How does a small protein grip a surface where an exposed strand, greasy side chains and charges of both signs lie close together? It has to cover the nonpolar parts while finding partners for the polar groups it takes away from water. That is the problem posed by this site on cysteine proteinase inhibitor 5-like, from Cucumis. All structures and changes in binding described here are computed predictions, and none has been measured.

The target sequence is: MASDPVPGAGGYTPVKDPQSPHMKELAEWAVAEYNKKEGTHLRFVCILECESQIVEGVNYRFILKANDEKANEGNYEAIVWEKTWEDFKELVYFKQLLLSES

The starting design, a 93-residue minibinder, is: QEFDYKEVSKKFYNESKSKSQEELKEYLEELLSEQGMDVEFEVDDEDYEEYFGGEEIEEPVFAFEAEYKNIYFYFAAARINGKYVRGLIYENQ

Structure prediction before any mutation:
């Protein structure tokens, strides 16, 4: 059991409402944090998928849509680690998805 | 009107290591009642393992869920790989 490979989604569970204000806040924050770290100017559009996984705190995994400065639309994967008891967020992963990866 | 999830989660987190499952459930309900929310949590004994990424759980500690006026709560903890692991989830509308 402990030696079994983790499924492709990494053991995430879909959230009940990916479009809730809390989920939108985290997704928008992820795009803003990526822009800050990389010097980019992506504009958040919407959440396509959202999943959660309990670690110490919660990892939220998003598939989100954002536009670049030239209004080119792209899909991105983002993972945000949140510990609400200490008002902590960290962007763990952010990468543009290629069409063939869907 | 104004739900202070950060304050509730901070208080709950500080007490989650020192109380039994039933005491924690009552405490969580009390914390939310202080915020004007009369929430009644249920113990989740069916689906909690999927929230921990499919990891082998050495010892479940607690799992509470509730739905109150379009807010979903899921608070859970377990021992995994020798560590105490906690998640406090809320989904507001």

Each mutant is made from the best design so far and compared with it. Mutations are always in the binder.

## A77G

Ala77, in the binder's second strand, has no steady contact with the target. Does A77G weaken or strengthen the association?

It is predicted to strengthen it, and the mutation is carried forward. Gly77 makes no steady contact either, so the interface does not explain the gain.

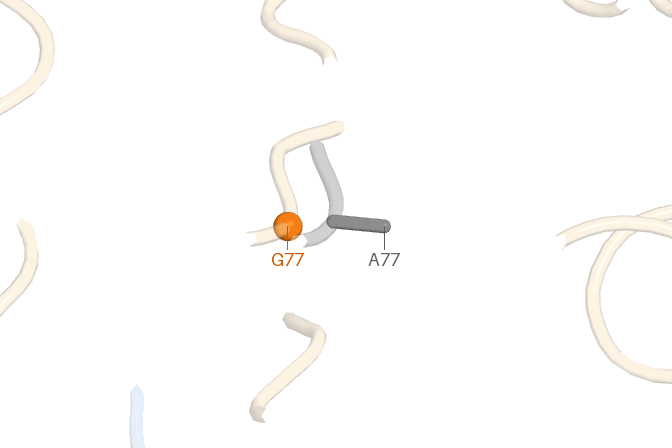
A77G, with no target residue near enough to draw; close-ups show the old side chain in gray, the new one in orange and target residues in blue. Here and below, any dashes link polar atoms that lie close in one sampled model; the text goes by what most predictions agree on, which may be fewer bonds.

## E91K

Glu91, in the binder's third strand, lies against target Val15 and Lys16 and hydrogen-bonds to the backbone of Lys16 and Asp17. True or false: E91K changes binding very little?

False; predicted binding deteriorates sharply, and Glu91 stays. The lysine keeps only the contact with target Val15. A carboxylate can accept hydrogen bonds from backbone amides, whereas lysine cannot, and its charge may also repel target Lys16.

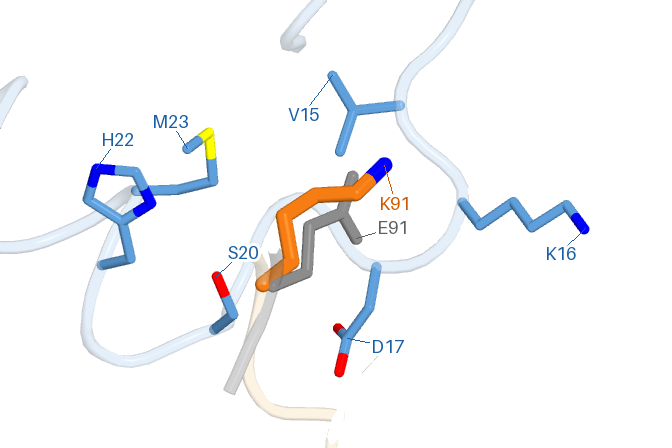
E91K beside target Val15, Lys16, Asp17, Ser20, His22 and Met23.

## P60V

Pro60, in the binder's first strand, makes no lasting contact with the target. After P60V, does binding go down?

No, it is predicted to go up, and P60V joins A77G. Val60 does not engage the target, but binder Glu50 now rests against target Thr13. Valine suits a strand better than proline does, so the benefit may come through the binder's own fold.

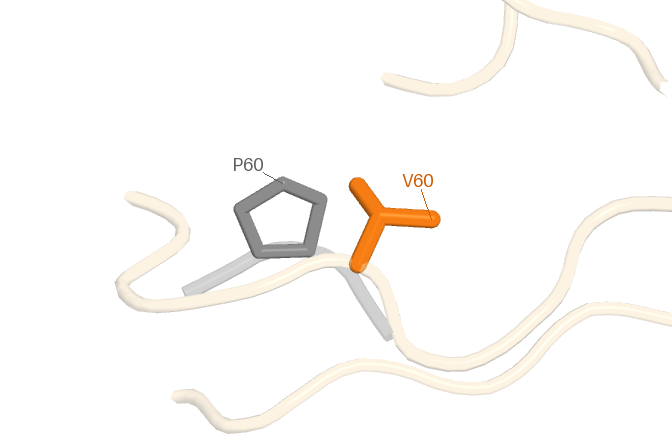
P60V, with no target residue close enough to be shown.

## Y72R

Tyr72, in the binder's second strand, leans on target Lys16. What is the effect of Y72R on affinity?

Predicted affinity decreases, so the tyrosine is kept. Arginine still touches target Lys16, but binder Tyr90 loses its packing with target His22, and binder Glu91 with target Val15. Placing a positive charge beside a lysine is one plausible cost.

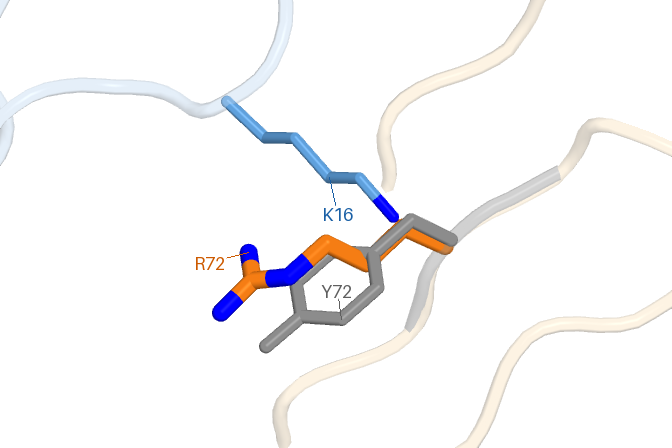
Y72R next to target Lys16.

## G53L

Gly53, in a binder loop, only grazes target Gly10, Gly11 and Gln53. What does G53L do to the interaction?

It loosens the modelled interaction and is dropped. Leucine does settle against target Gln53, but an added contact need not be a gain. The loop may depend on backbone angles that glycine adopts more easily.

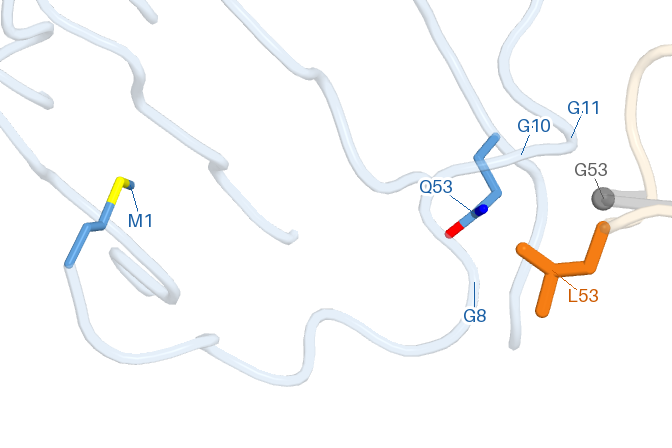
G53L with target Gly8, Gly10, Gly11 and Gln53.

## R86W

Arg86, in the binder's third strand, lies along target Glu56 and forms a salt bridge with it, while its backbone hydrogen-bonds to target Glu56 and Gly57. Does R86W weaken or strengthen the association?

It greatly weakens the predicted association, and Arg86 stays. Tryptophan makes backbone hydrogen bonds with target Val55 and Gly57 and touches target Trp85, but the salt bridge is gone. Binder Tyr5, Lys10 and Tyr13 also lose contacts with target Thr84, Trp85 and Glu56, respectively. Arginine seems to help organize this whole patch.

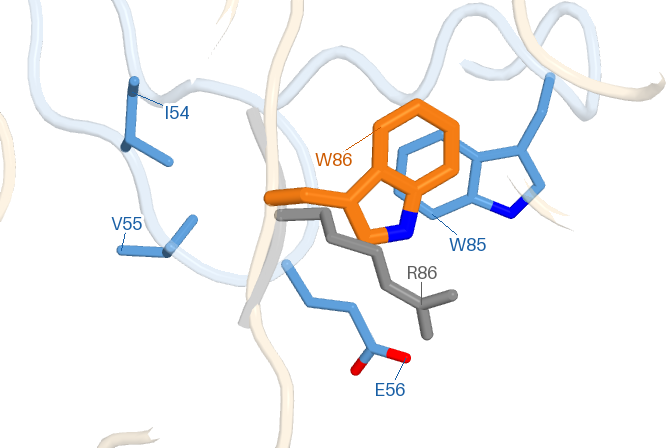
R86W among target Ile54, Val55, Glu56 and Trp85.

## K10V, E50S and Y72W

Binder Lys10, in the first helix, rests on target Trp85. Binder Glu50, in the third helix, touches target Thr13 and bonds to it through its own backbone, and binder Tyr72 meets target Lys16. Is it true that K10V, E50S and Y72W together change binding very little?

No; computed binding deteriorates, and none is kept. Each new residue retains its partner, and Ser50 adds a hydrogen bond to target Thr13. Binder Lys6 and Ile89 gain contacts with target Trp85 and Tyr60, respectively. However, binder Tyr5 leaves target Thr84, and binder Ser9 and Tyr13 lose their hydrogen bonds to target Thr84 and Glu56. The first helix may sit less well, though no single mutation can be blamed.

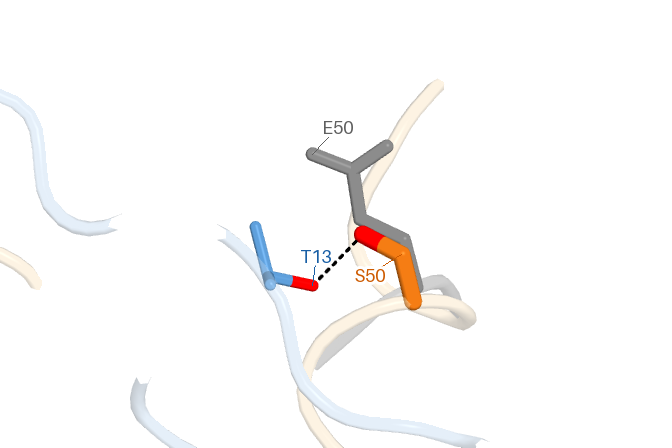
E50S, one of this mutant's mutations, beside target Thr13.

## R86E

Binder Arg86 pairs its positive charge with target Glu56, and R86E reverses that charge. Does binding go down?

Yes, predicted binding falls steeply, and arginine is retained. Glu86 makes backbone hydrogen bonds with target Val55 and Gly57. As with tryptophan, the salt bridge disappears, along with binder Lys10's contact with target Trp85 and binder Tyr13's bond to target Glu56. The shared losses suggest that the arginine side chain is what matters, with charge repulsion a possible extra cost here.

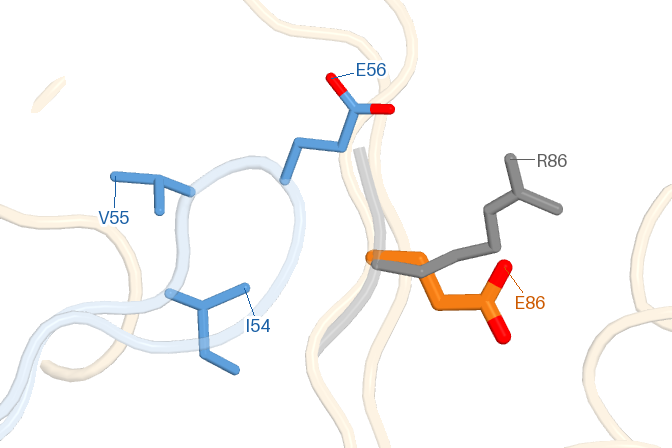
R86E with target Ile54, Val55 and Glu56.

## E50K

Binder Glu50 sits against target Thr13 and hydrogen-bonds to it through its own backbone. How does this charge reversal, E50K, affect affinity?

There is no discernible effect on predicted affinity, and the best design so far keeps Glu50. Lysine preserves both interactions, probably because neither requires a particular charge.

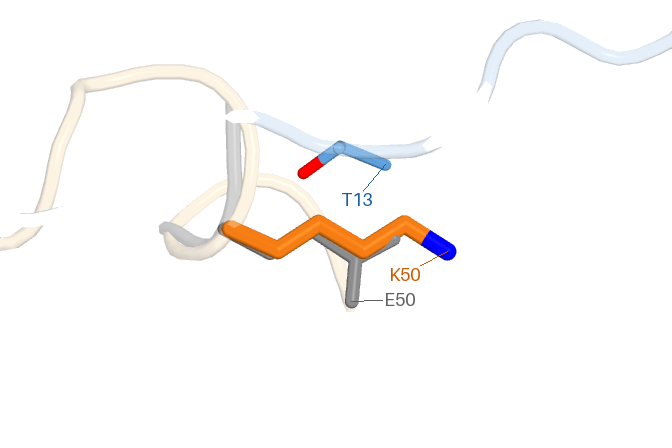
E50K next to target Thr13.

## S9Y, Y72N and N92Y

Binder Ser9, in the first helix, hydrogen-bonds to target Thr84 and touches both it and Trp85. Binder Tyr72 contacts target Lys16, while binder Asn92, in the third strand, meets target Pro21 and bonds to the backbone of target His22. What do S9Y, Y72N and N92Y together do to the interaction?

They loosen it greatly in the prediction, and all are discarded. Tyr9 keeps only target Trp85, Tyr92 keeps only target Pro21, and Asn72 has no steady partner. Binder Leu88 also parts from target Trp85. Lost hydrogen bonds and lost packing probably both contribute, but the mutations' shares cannot be separated.

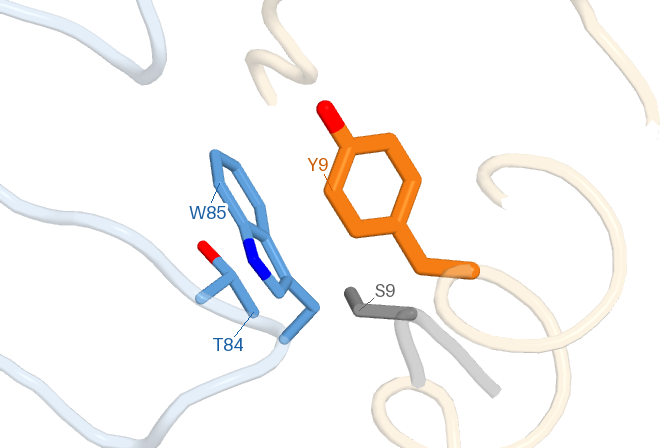
S9Y, one of this mutant's mutations, with target Thr84 and Trp85.

## Y72E

Binder Tyr72 lies against target Lys16, and Y72E puts a negative charge there. Does this weaken or strengthen the association?

It weakens the computed association by a large margin, so Tyr72 stays. Glutamate keeps the packing and even forms a salt bridge with target Lys16, so the contacts do not explain the loss. Since neither charge improves on tyrosine, its ring may be supporting the binder's sheet, or a charged group may be costly to remove from water here.

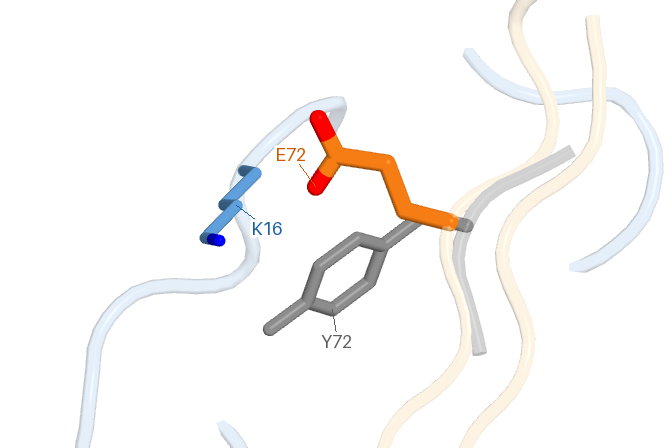
Y72E beside target Lys16.

## S9H, Y51L and Y90T

Binder Ser9 bonds to target Thr84 and touches it and Trp85. Binder Tyr51, in the third helix, meets target Ile54 through packing and a backbone hydrogen bond, and binder Tyr90, in the third strand, does likewise with target His22. True or false: S9H, Y51L and Y90T together change binding very little?

False; predicted binding improves, and all three are carried forward. His9 keeps serine's contacts, Leu51 keeps only the backbone bond, and Thr90 hardly reaches target His22. Binder Glu91 now hydrogen-bonds to target Ser20 and His22 and nestles against the latter. That may outweigh the losses, which include packing by binder Tyr5 and Lys6 on target Thr84 and Asp87, and binder Glu50's backbone bond to target Thr13. No one mutation can take the credit.

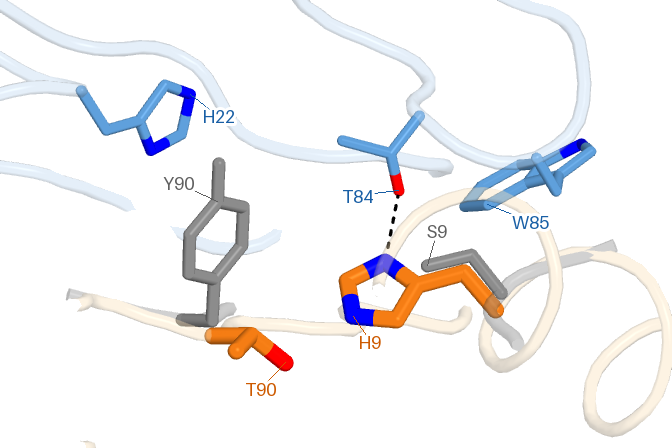
S9H and Y90T with target His22, Thr84 and Trp85.

## G87L

Gly87, in the binder's third strand, lightly brushes target Ile54, Val55, Gly57 and Val58. After G87L, does binding go down?

Yes, predicted binding drops a long way, and glycine stays. The model finds no reliable placement for this mutant, so its contacts cannot be described. Possibly the two chains pass too close here to admit a leucine.

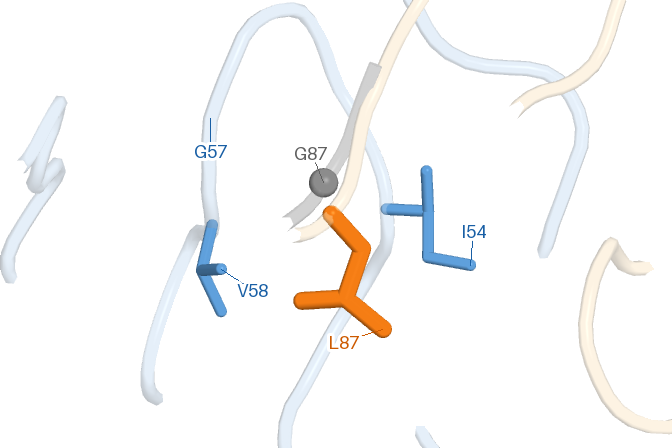
G87L near target Ile54, Gly57 and Val58.

## Y13L

Tyr13, in the binder's first helix, hydrogen-bonds to target Glu56 and presses against target Trp85. What is the effect of Y13L on affinity?

Expected affinity decreases sharply, and the mutation is rejected. Leucine still touches target Trp85, and binder Leu51 gains a contact with target Thr13, but the bond to target Glu56 is lost. Tyrosine probably suits this spot because it offers both a ring for packing and a hydroxyl for the carboxylate.

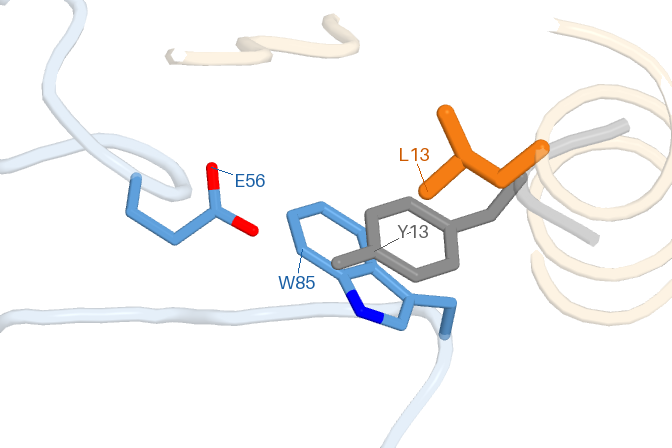
Y13L with target Glu56 and Trp85.

## E55F

Glu55, in a binder loop, rests against target Pro7. What does E55F do to the interaction?

It is predicted to loosen it, so Glu55 remains. Phenylalanine contacts target Ala9 instead. So small a partner may leave much of the ring exposed to water, where glutamate is more at home.

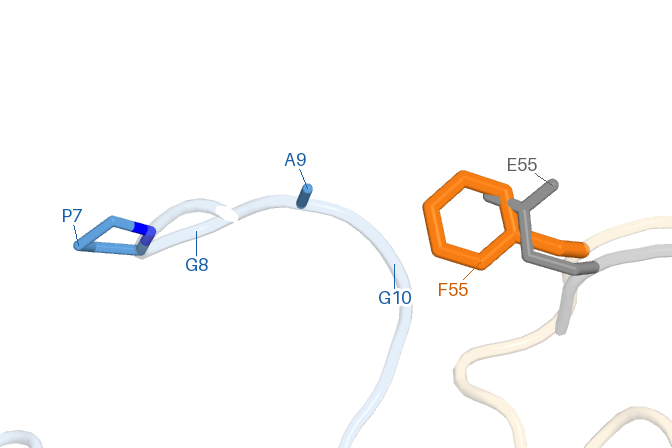
E55F alongside target Pro7, Gly8, Ala9 and Gly10.

## K10Y

Binder Lys10 lies against the ring of target Trp85. Does K10Y weaken or strengthen the association?

It severely weakens the predicted association and is not kept. No trustworthy arrangement of the complex emerges, so any explanation is tentative. Lysine, and valine in the earlier combined mutant, both fit against target Trp85, whereas a bulky tyrosine ring may not.

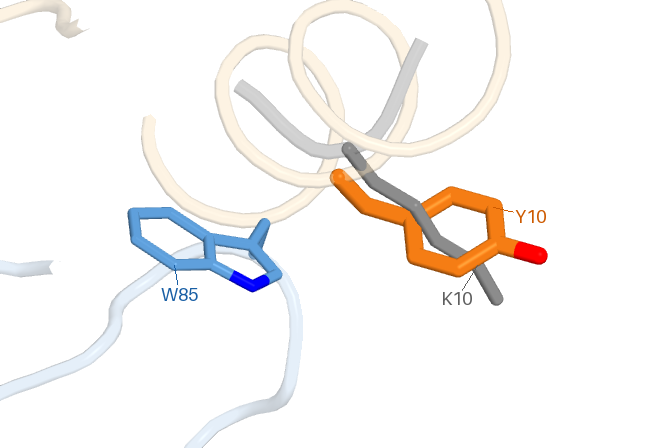
K10Y, laid onto the earlier design's pose, beside target Trp85.

## I89Y

Ile89, in the binder's third strand, contacts target Val58. Is it true that I89Y changes binding very little?

No; modelled binding deteriorates, and Ile89 stays. Tyrosine hydrogen-bonds to target Ser52 and touches it along with target Ile54, Val58 and Tyr60, but the binder shifts. Binder Tyr5 now reaches target His22, and binder Leu51 packs against target Ile54. Meanwhile, binder Lys6 loses its salt bridge to target Asp87, binder Tyr13 its bond to target Glu56, and binder Glu50 its contact with target Thr13. The larger residue seems to gain local contacts at the expense of the overall fit.

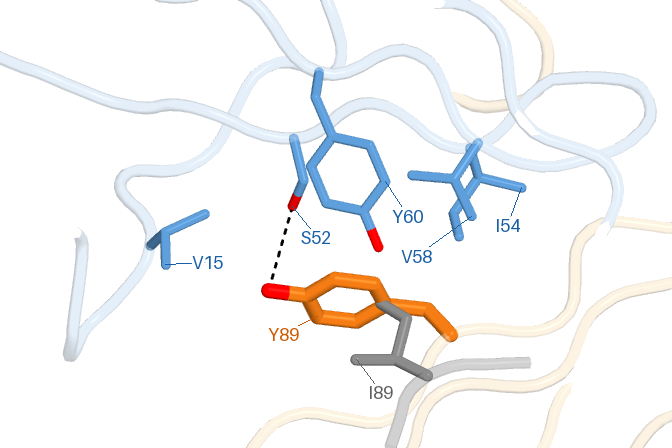
I89Y among target Val15, Ser52, Ile54, Val58 and Tyr60.

## G87M

Binder Gly87 only skims target Ile54, Val55, Gly57 and Val58, and G87M gives it a flexible, unbranched side chain. Does binding go down?

Yes, it falls greatly in the prediction, and glycine is retained. Methionine packs against target Ile54 and Val58, and binder Ile80 reaches target Ala9. However, binder Leu51 loses its backbone bond with target Ile54, and binder Glu50 leaves target Thr13. Together with G87L, this suggests that a large side chain here wedges the interface open.

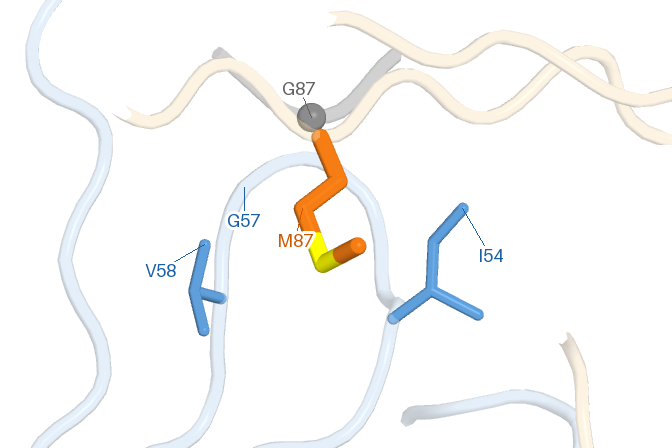
G87M near target Ile54, Gly57 and Val58.

## What this target asks of a binder

The best design overall carries S9H, Y51L, P60V, A77G and Y90T. It is predicted to bind far better than the starting design, and its interface is modelled with confidence.

Its sequence is: QEFDYKEVHKKFYNESKSKSQEELKEYLEELLSEQGMDVEFEVDDEDYEELFGGEEIEEVVFAFEAEYKNIYFYFAGARINGKYVRGLITENQ

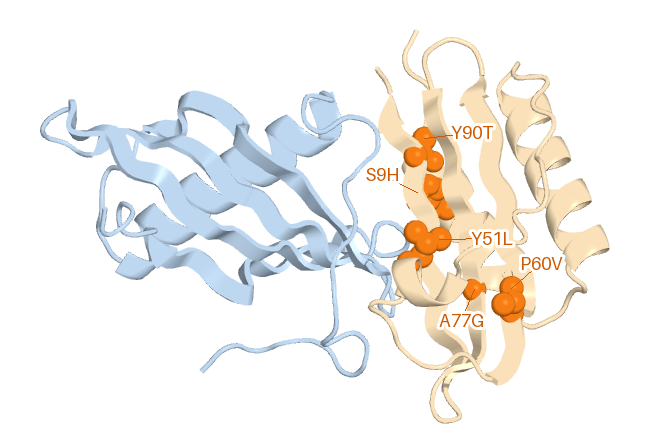
The whole final complex, with the target in pale blue, the binder in pale orange and the side chains that differ from the start as orange spheres.

The predictions favor a close backbone fit along target Ile54 to Val58. Binder Leu51 and Arg86 supply backbone hydrogen bonds, while nonpolar binder Phe52, Val85 and Ile89 cover the greasy side chains. Glycine is favored at binder positions 53 and 87, and extra bulk there or at 89 lowers predicted binding even when it adds contacts.

Around target Glu56 and Trp85, the predictions favor arginine at binder position 86 for the salt bridge, tyrosine at 13 for its hydrogen bond and packing, and lysine over tyrosine at 10. Nearby, binder His9 hydrogen-bonds to target Thr84, and binder Lys6 pairs with target Asp87. Toward target Lys16 and His22, they favor tyrosine over either charge at binder position 72, and a hydrogen-bonding glutamate over lysine at 91.

Binder position 50 tolerates either charge, whereas 55 does better with glutamate than with phenylalanine. Binder Val60 and Gly77 improve predicted binding without steady target contact, so positions away from the interface also deserve attention. Above all, the predictions argue against trading the established polar bonds and close fit for more packing.